Designing a minibinder against small ribosomal subunit protein eS6

The target is small ribosomal subunit protein eS6: MVEFKVVVNDIQSGKSYNIPVSGHHANSLIGKKINDEVDGIFVSLPGYKLIITGGTDKDGFPMRQDIPGSTRRRLLLSKGTGFKPKELGKRKKKSIRGNTINQEIVQVNMRVMKPGAKPIEEIIKSETKTEPKEASSSKEKKEEQ

The starting binder is: SYMNEVLREIRRELKGMKDKREIRRVLKRKLREYKKIDPNFNDMRFTRKIYDLIYEIYGDDTEVFRILSEVMNEVLAE

The two are predicted to dock like this:
């Protein structure tokens, strides 16, 4: 029961695409780290090569490349010379997620490393098309007053 | 309806098949046939369904998924 929202950034088009990934597709991402290459088939983009750039866990804490592991850790920001927080007399712990994806991640950010044969927009656009159904056969209405 | 029929045929032909060359050959042939019927076969719904079918037959076999990705990309480019 793993689900991710995968956000794919396409540098060529300058657009981002949200692709929901669940089930066995999502399981393929478990254990991968920031900067790992991912085959696009696992996010329904056959032929693409993607790279993981980051992610966010279920509580909104971001992943950081420089923190190993898949767990959330608290970093204590100590008061240093010239680094006083805006709040008087307080030190602040910040929760940061490690660089490895696990079941607690809800969003995975990726960048296109190598494009496939078809643009992402065409691939996802086909999903939004409705079947030719009764839409043209029951469009005849009149309002009378 | 054509989608479900193609998936059923692929399932039947791949069941018990272990040779990666034969798997590639079957997938390429079936996807080319399907493209003739539905030129927009490359939608995410079909991709997710064929992915699930391959997983059902082969589990986590990374090489089979690589073959699937390559064949789909090749047929899409045609």
């Amino acid at each position: 029961m793993v689900e991710f929202k995968v956000v794919v950034n396409d540098i060529q088009s300058g657009k981002s695409y949200n692709i929901p990934v669940s089930g066995h597709h999502a399981n393929s991402l478990i254990g991968k780290k920031i900067n790992d290459e991912v085959d696009g088939i696992f996010v329904s983009l056959p032929g693409y090569k993607l790279i993981i750039t980051g992610g966010t866990d279920k509580d909104g804490f971001p992943m950081r490349q420089d923190i190993p592991g898949s767990t959330r850790r608290r970093l204590l920001l100590s008061k240093g010379t010239g680094f006083k927080p805006k709040e008087l007399g307080k030190r602040k712990k910040k929760s940061i997620r490690g660089n490895t994806i696990n079941q607690e991640i809800v969003q995975v950010n990726m960048r296109v490393m190598k494009p496939g044969a078809k643009p992402i927009e065409e691939i996802i656009k086909s999903e939004t098309k409705t079947e030719p159904k009764e839409a043209s056969s029951s469009k005849e209405k009149k309002e009378e007053q | 309806s054509y989608m479900n029929e193609v998936l059923r045929e692929i399932r039947r032909e791949l069941k018990g098949m272990k040779d990666k060359r034969e798997i590639r050959r079957v997938l390429k042939r079936k996807l080319r046939e399907y493209k003739k019927i539905d030129p927009n076969f490359n939608d995410m719904r079909f991709t997710r369904k064929i992915y699930d079918l391959i997983y059902e037959i082969y589990g986590d076999d990374t090489e089979v998924f690589r073959i699937l990705s390559e064949v789909m990309n090749e047929v899409l480019a045609e």

None of these binders has been made or tested, and every structure and outcome is computed.

1. Binder Arg48 hydrogen-bonds to the target's Ser44 and Pro20 backbone, rests on His25 and forms a salt bridge with Glu127. Binder Asn73 touches target Gly47 and hydrogen-bonds to the Ala117 backbone. Do Arg48→Trp and Asn73→Trp together undermine the starting design?

Prediction: Yes, they do, and the starting design remains the incumbent. The variant cannot be placed on the target with confidence, so its contacts are unknown. Trading two polar side chains for bulky rings plausibly sacrifices their bonds.

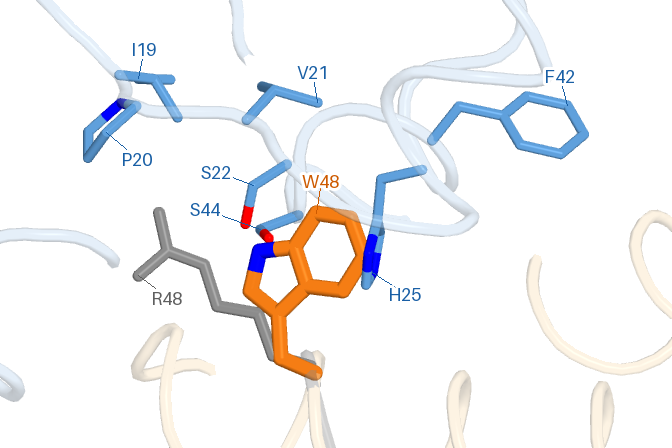
Arg48→Trp, overlaid on the earlier pose, with the old side chain gray, the new one orange and target residues, including Pro20, His25 and Ser44, blue. Here and below, any dashes link polar atoms that lie close in one sampled model; some don't hold up in repeat predictions, and the text doesn't count them.

2. Tyr51, on binder helix 3, lies against the target's His24, His25 and Phe42. Is Tyr51→Val likely to gain or lose affinity?

Prediction: It is likely to gain a great deal, and becomes the incumbent. Val51 meets target His25, Ile41 and Phe42. Elsewhere, binder Asn42 and Asp43 add contacts while Arg48 and Leu76 give some up. A compact hydrophobic side chain probably lets the helix settle better against this patch.

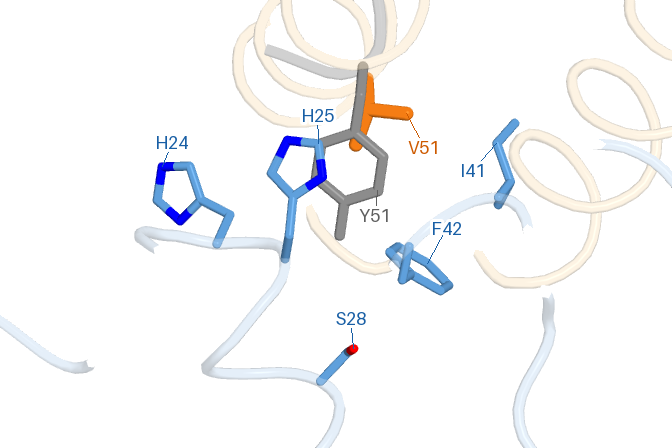
Tyr51→Val beside target His24, His25, Ile41 and Phe42.

3. Thr47, on binder helix 3, rests on target Ser44. Is complex formation favoured or disfavoured by Thr47→Asn?

Prediction: Disfavoured, so threonine stays. Asn47 adds a hydrogen bond to the target's Ser44 backbone, but binder Asn42 loses its bond to target Ser126, and binder Asp43 parts from target Lys118 and Ile123. The new bond apparently fails to repay those losses.

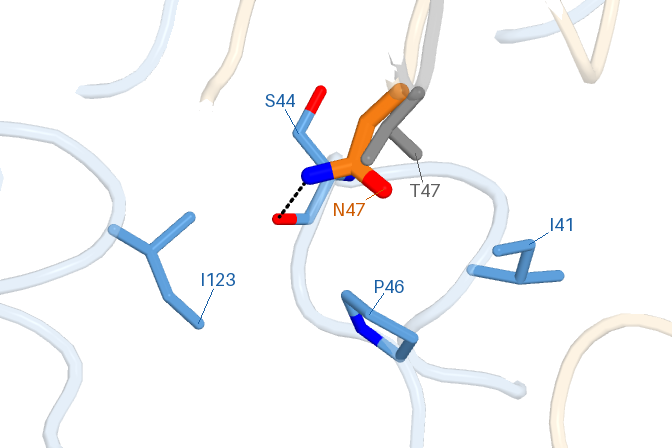
Thr47→Asn with target Ile41, Ser44 and Pro46.

4. Phe65, on binder helix 4, leans on target Phe42. Is it true, as a colleague thinks, that the Phe65→Met variant binds more poorly than the incumbent?

Prediction: Yes, and phenylalanine is kept. Met65 still reaches target Phe42, but binder Val51 no longer does. A rigid ring may hold this hydrophobic cluster together better than a flexible chain.

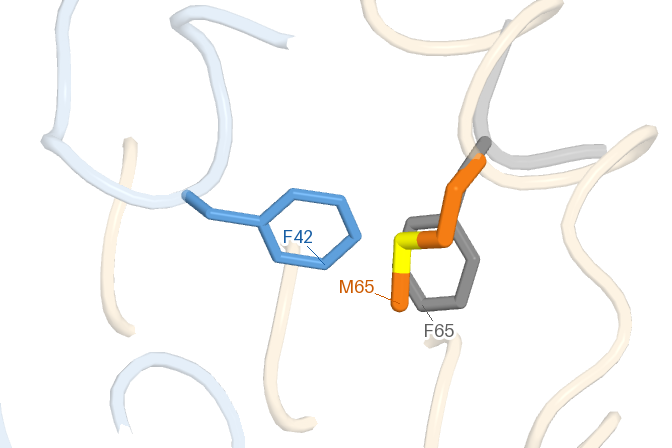
Phe65→Met next to target Phe42.

5. On binder helix 3, Asp43 forms a salt bridge with target Lys118, touches Ile123 and bonds through its backbone to Ser126. Binder Tyr55 rests on target His24. Do Asp43→Lys and Tyr55→Phe do anything to binding at all?

Prediction: Yes, they strengthen it, and both are carried forward. Lys43 only grazes target Ser126 and Glu127, while Phe55 stays on His24. Binder Arg48 regains target Pro20 and binder Leu76 regains target Lys118, although binder Asn42 and Met44 lose contacts. These mixed changes do not clearly explain the gain, and neither substitution can be credited alone.

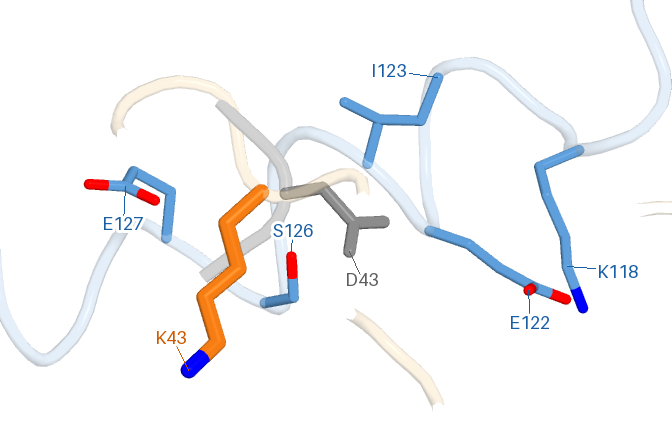
Asp43→Lys near target Lys118, Ile123, Ser126 and Glu127.

6. Binder Arg48 now hydrogen-bonds with target Pro20, His25 and Ser44, and binder Phe55 covers target His24. Do Arg48→Leu and Phe55→Gly undermine what the incumbent does well?

Prediction: Yes, severely, and both are dropped. Leu48 touches target His25 but makes none of those bonds, and Gly55 scarcely reaches His24. Binder Asp52 also loses its bond to His25, though binder Asn40 gains one to target Lys118. Lost bonds, lost packing and glycine's tendency to loosen helices could all contribute.

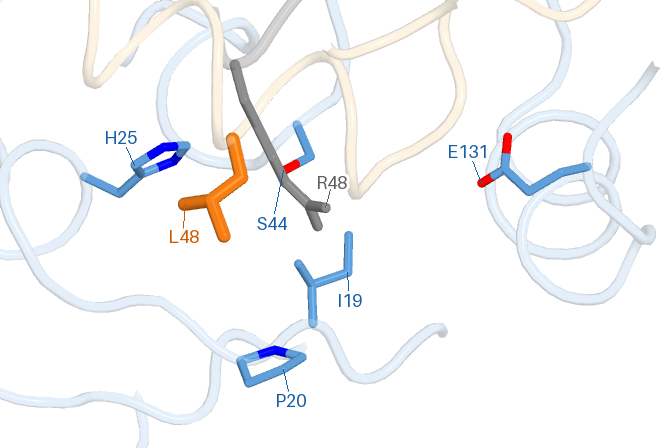
Arg48→Leu with target Ile19, Pro20, His25 and Ser44.

7. Binder Lys43 only brushes target Ser126 and Glu127. Should Lys43→Ile be expected to raise or lower affinity?

Prediction: Affinity is likely to rise, and this variant becomes the incumbent. The pose shifts, and Ile43 nestles against target Pro46, Lys118, Ile123 and Ser126, its backbone bonding to Ser126. Binder Met44 recovers target Ile19 and Ile123. Burying this largely nonpolar surface seems to outweigh the hydrogen bonds lost by binder Arg48 and Ser69.

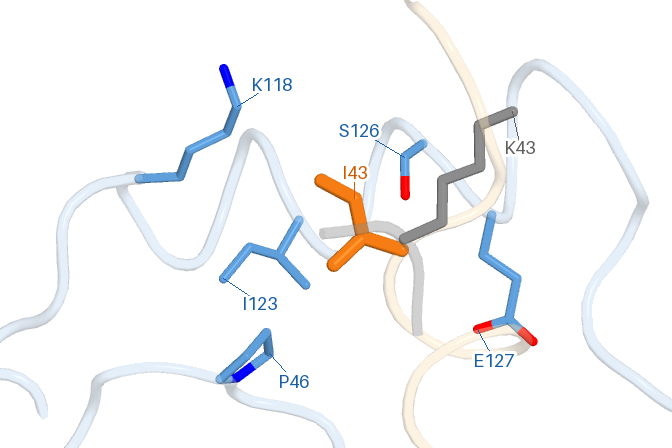
Lys43→Ile among target Pro46, Lys118, Ile123 and Ser126.

8. Binder Thr47 now sits against target Ile41, Ser44 and Pro46, and binder Phe55 against target His24. Do Thr47→His and Phe55→Thr favour or disfavour complex formation?

Prediction: They strongly disfavour it, and the incumbent stands. His47 keeps those neighbours and bonds to the target's Ile41 and Ser44 backbones, while Thr55 still touches His24. Binder Ser69 regains a bond, but binder Ile43, Arg48 and Phe65 lose contacts. Histidine may crowd its site, or threonine may cover His24 too thinly.

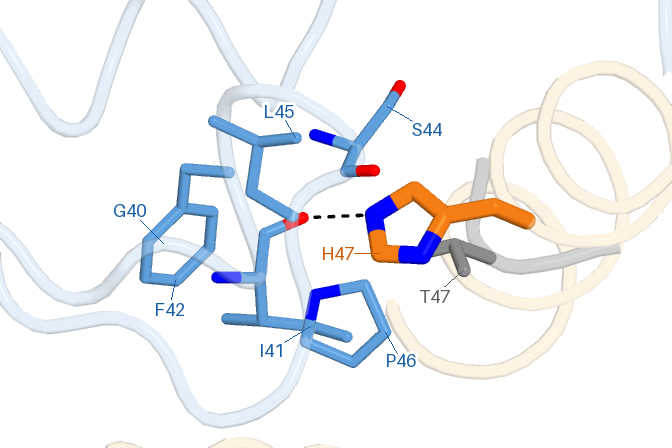
Thr47→His beside target Ile41, Ser44 and Pro46.

9. Ser1, at the binder's N-terminus, touches target Glu144, and Asp52, on binder helix 3, hydrogen-bonds to target His25. Would a colleague be justified in expecting poorer binding from Ser1→Asp with Asp52→Lys?

Prediction: Yes, far poorer, so neither is kept. Asp1 has no lasting target contact, and Lys52 hardly meets His25. The lost hydrogen bond is a plausible cause, as is repulsion between binder Asp1 and target Glu144.

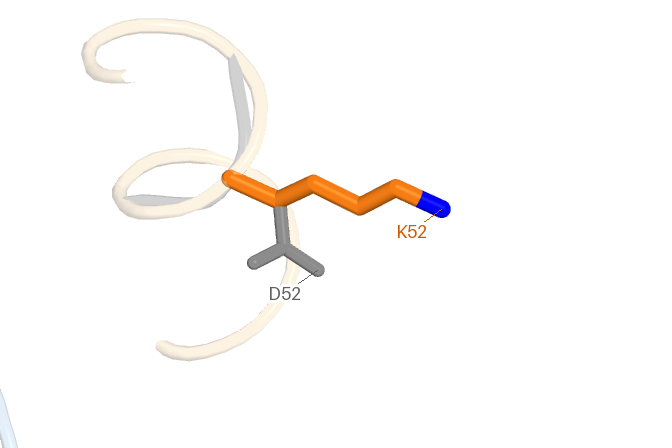
Asp52→Lys, with the old binder overlaid on the new pose and no target residue near enough to draw.

10. Asn42, in the binder loop before helix 3, touches target Glu127. Does Asn42→Asp affect binding at all?

Prediction: Not really, and asparagine stays. Asp42 lies against target Ser126 and Glu127. The site may be exposed enough for water to screen the like charges.

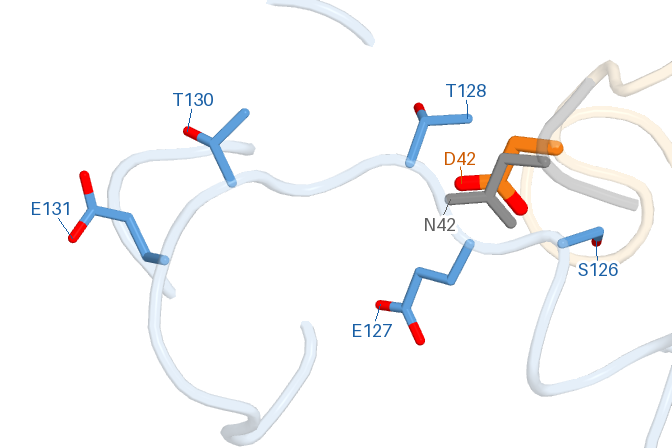
Asn42→Asp near target Ser126 and Glu127.

11. Asn4, on binder helix 1, has no stable contact with the target, while binder Phe55 rests on target His24. Do Asn4→Arg and Phe55→Tyr undermine the incumbent?

Prediction: No, the variant keeps pace, though it is not adopted. Arg4 finds no steady partner, and Tyr55 stays on His24. Either aromatic ring appears able to cover that histidine.

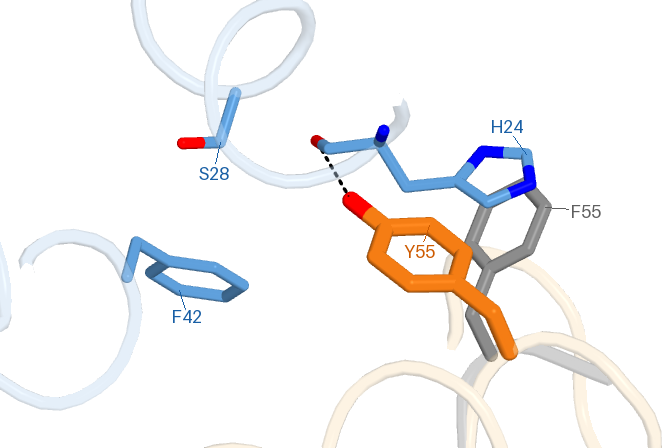
Phe55→Tyr with target His24, Ser28 and Phe42.

12. Asn73, on binder helix 4, touches target Gly47 and bonds to the Ala117 backbone. Is Asn73→Arg likely to gain or lose affinity?

Prediction: Likely neither, so the incumbent holds. Arg73 bonds to the backbones of target Gly47 and Pro115 and touches Gly116, but comes close to the positive charge of Lys114. Repulsion and the lost Ala117 bond may cancel the benefit.

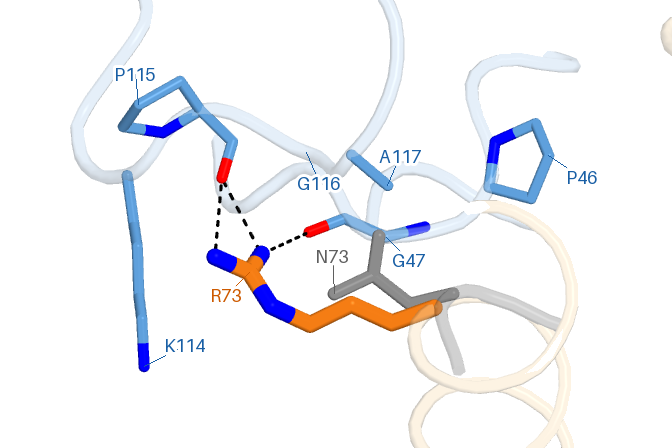
Asn73→Arg beside target Gly47, Lys114, Pro115 and Gly116.

13. Binder Asn73 thus retains its contacts with target Gly47 and Ala117. Is complex formation favoured or disfavoured by Asn73→His?

Prediction: Neither, and the substitution is set aside. His73 lies across target Gly47, Gly116 and Ala117 without the hydrogen bond. Broader packing may compensate, or the bond may matter little.

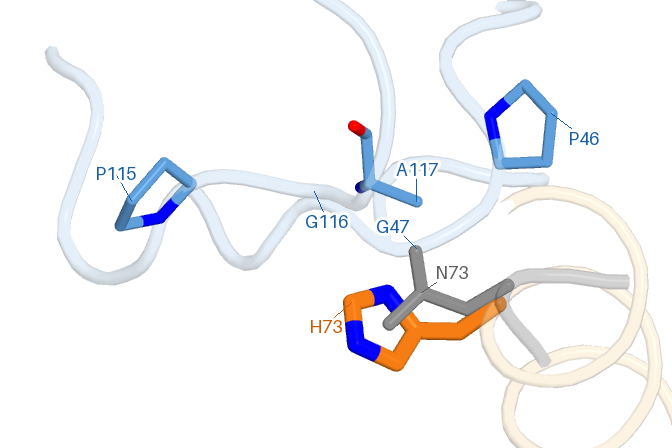
Asn73→His with target Gly47, Gly116 and Ala117.

14. Binder Asn4 has no regular partner on the target. Is it true, as a colleague suspects, that Asn4→Asp weakens binding?

Prediction: No, binding is comparable, and the incumbent is unchanged. Asp4 makes no persistent contact either, which probably explains why this position accepts either charge.

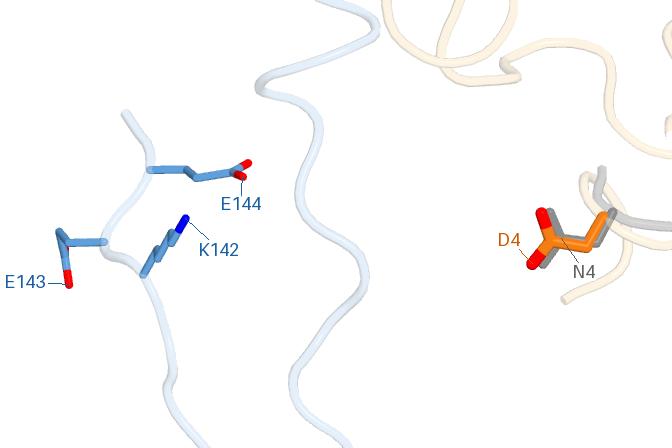
Asn4→Asp with target Lys142, Glu143 and Glu144.

15. Binder Asn73 meets target Gly47 and Ala117 with a short amide side chain. Does lengthening it, through Asn73→Gln, do anything to binding?

Prediction: Not really, so asparagine remains. Gln73 preserves both contacts, including the hydrogen bond, and adds target Gly116, while binder Leu68 slips off target Ile41. These target loops seem to accommodate polar side chains of several sizes.

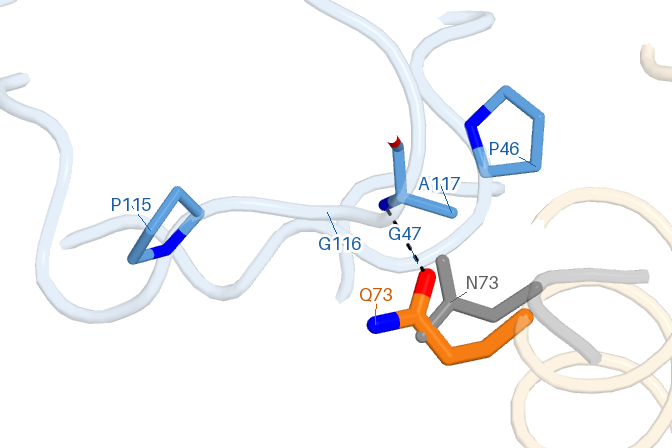
Asn73→Gln near target Gly47, Gly116 and Ala117.

16. Arg45, on binder helix 3, makes only glancing contact with target Glu144. Does Arg45→Lys undermine the incumbent's hold on the target?

Prediction: No, it keeps pace without displacing the incumbent. Lys45 has no steady contact, and binder Phe65 and Ser69 lose touch with target Ile41 at no evident cost. Keeping the charge at a peripheral position probably changes little.

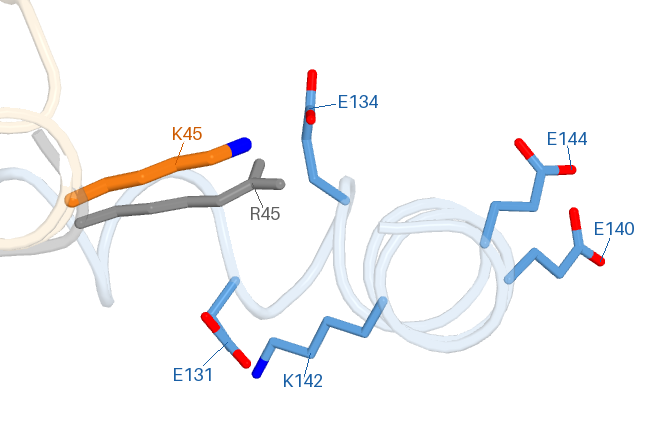
Arg45→Lys with target Glu131, Glu134, Glu140 and Glu144.

17. Binder Val51 fits against target His25, Ile41 and Phe42, and binder Phe55 against target His24. Are Val51→Met and Phe55→Tyr likely to add affinity or cost it?

Prediction: They are likely to cost affinity, and are not kept. Both positions retain their partners and binder Asp52 gains a bond to target His24, but binder Thr47, Arg48 and Phe65 lose contacts. Since Tyr55 is tolerated in round 11, the likelier cause is the longer methionine propping the helix away from the target.

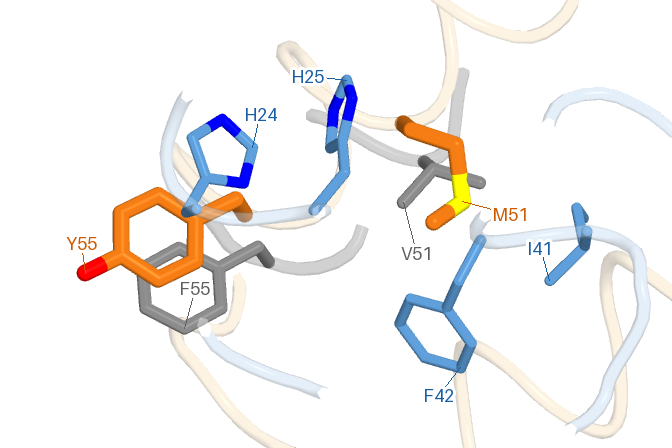
Val51→Met and Phe55→Tyr beside target His24, His25, Ile41 and Phe42.

The best design overall is the incumbent from round 7. It differs from the start by Asp43→Ile, Tyr51→Val and Tyr55→Phe, and is predicted to bind far better, through a confidently modelled interface.

Its sequence is: SYMNEVLREIRRELKGMKDKREIRRVLKRKLREYKKIDPNFNIMRFTRKIVDLIFEIYGDDTEVFRILSEVMNEVLAE

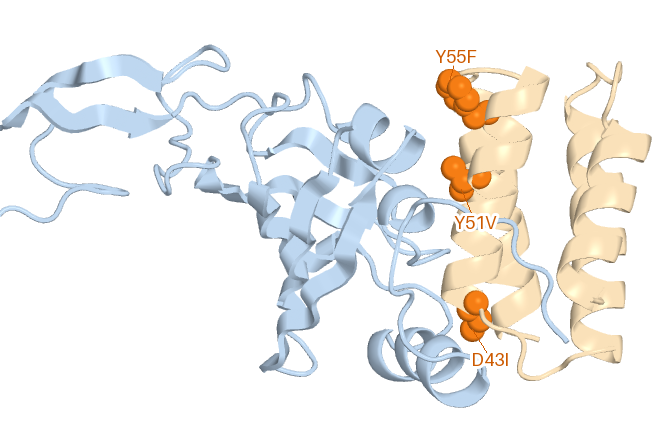
The whole final complex, with the target pale blue, the binder pale orange and side chains that differ from the start as orange spheres.

The predictions favour a binder that lays helices 3 and 4 over the target's Ile41, Phe42 and Pro46. On helix 3, they favour a compact hydrophobic residue at position 51, where valine outdoes tyrosine and probably methionine, and a branched hydrophobic one at 43, facing target Pro46 and Ile123. Threonine suits binder position 47, and phenylalanine suits 65 on helix 4. Binder Met44, Leu68, Met72 and Leu76 supply further nonpolar contact, and Ser69 bonds to target Asp39, though no round varies them.

Around target His24 and His25, the predictions favour keeping binder Arg48, Asp52 and an aromatic ring at 55, although that evidence comes from paired substitutions. Binder positions 4, 42 and 45 tolerate the substitutions tried, and 73 accepts several polar residues. The modelled results argue against bulk at 51, larger polar side chains at 47, and giving up the rings at 55 and 65 or the polar contacts of 48 and 52. An added hydrogen bond is not expected to help when it costs the packing around it.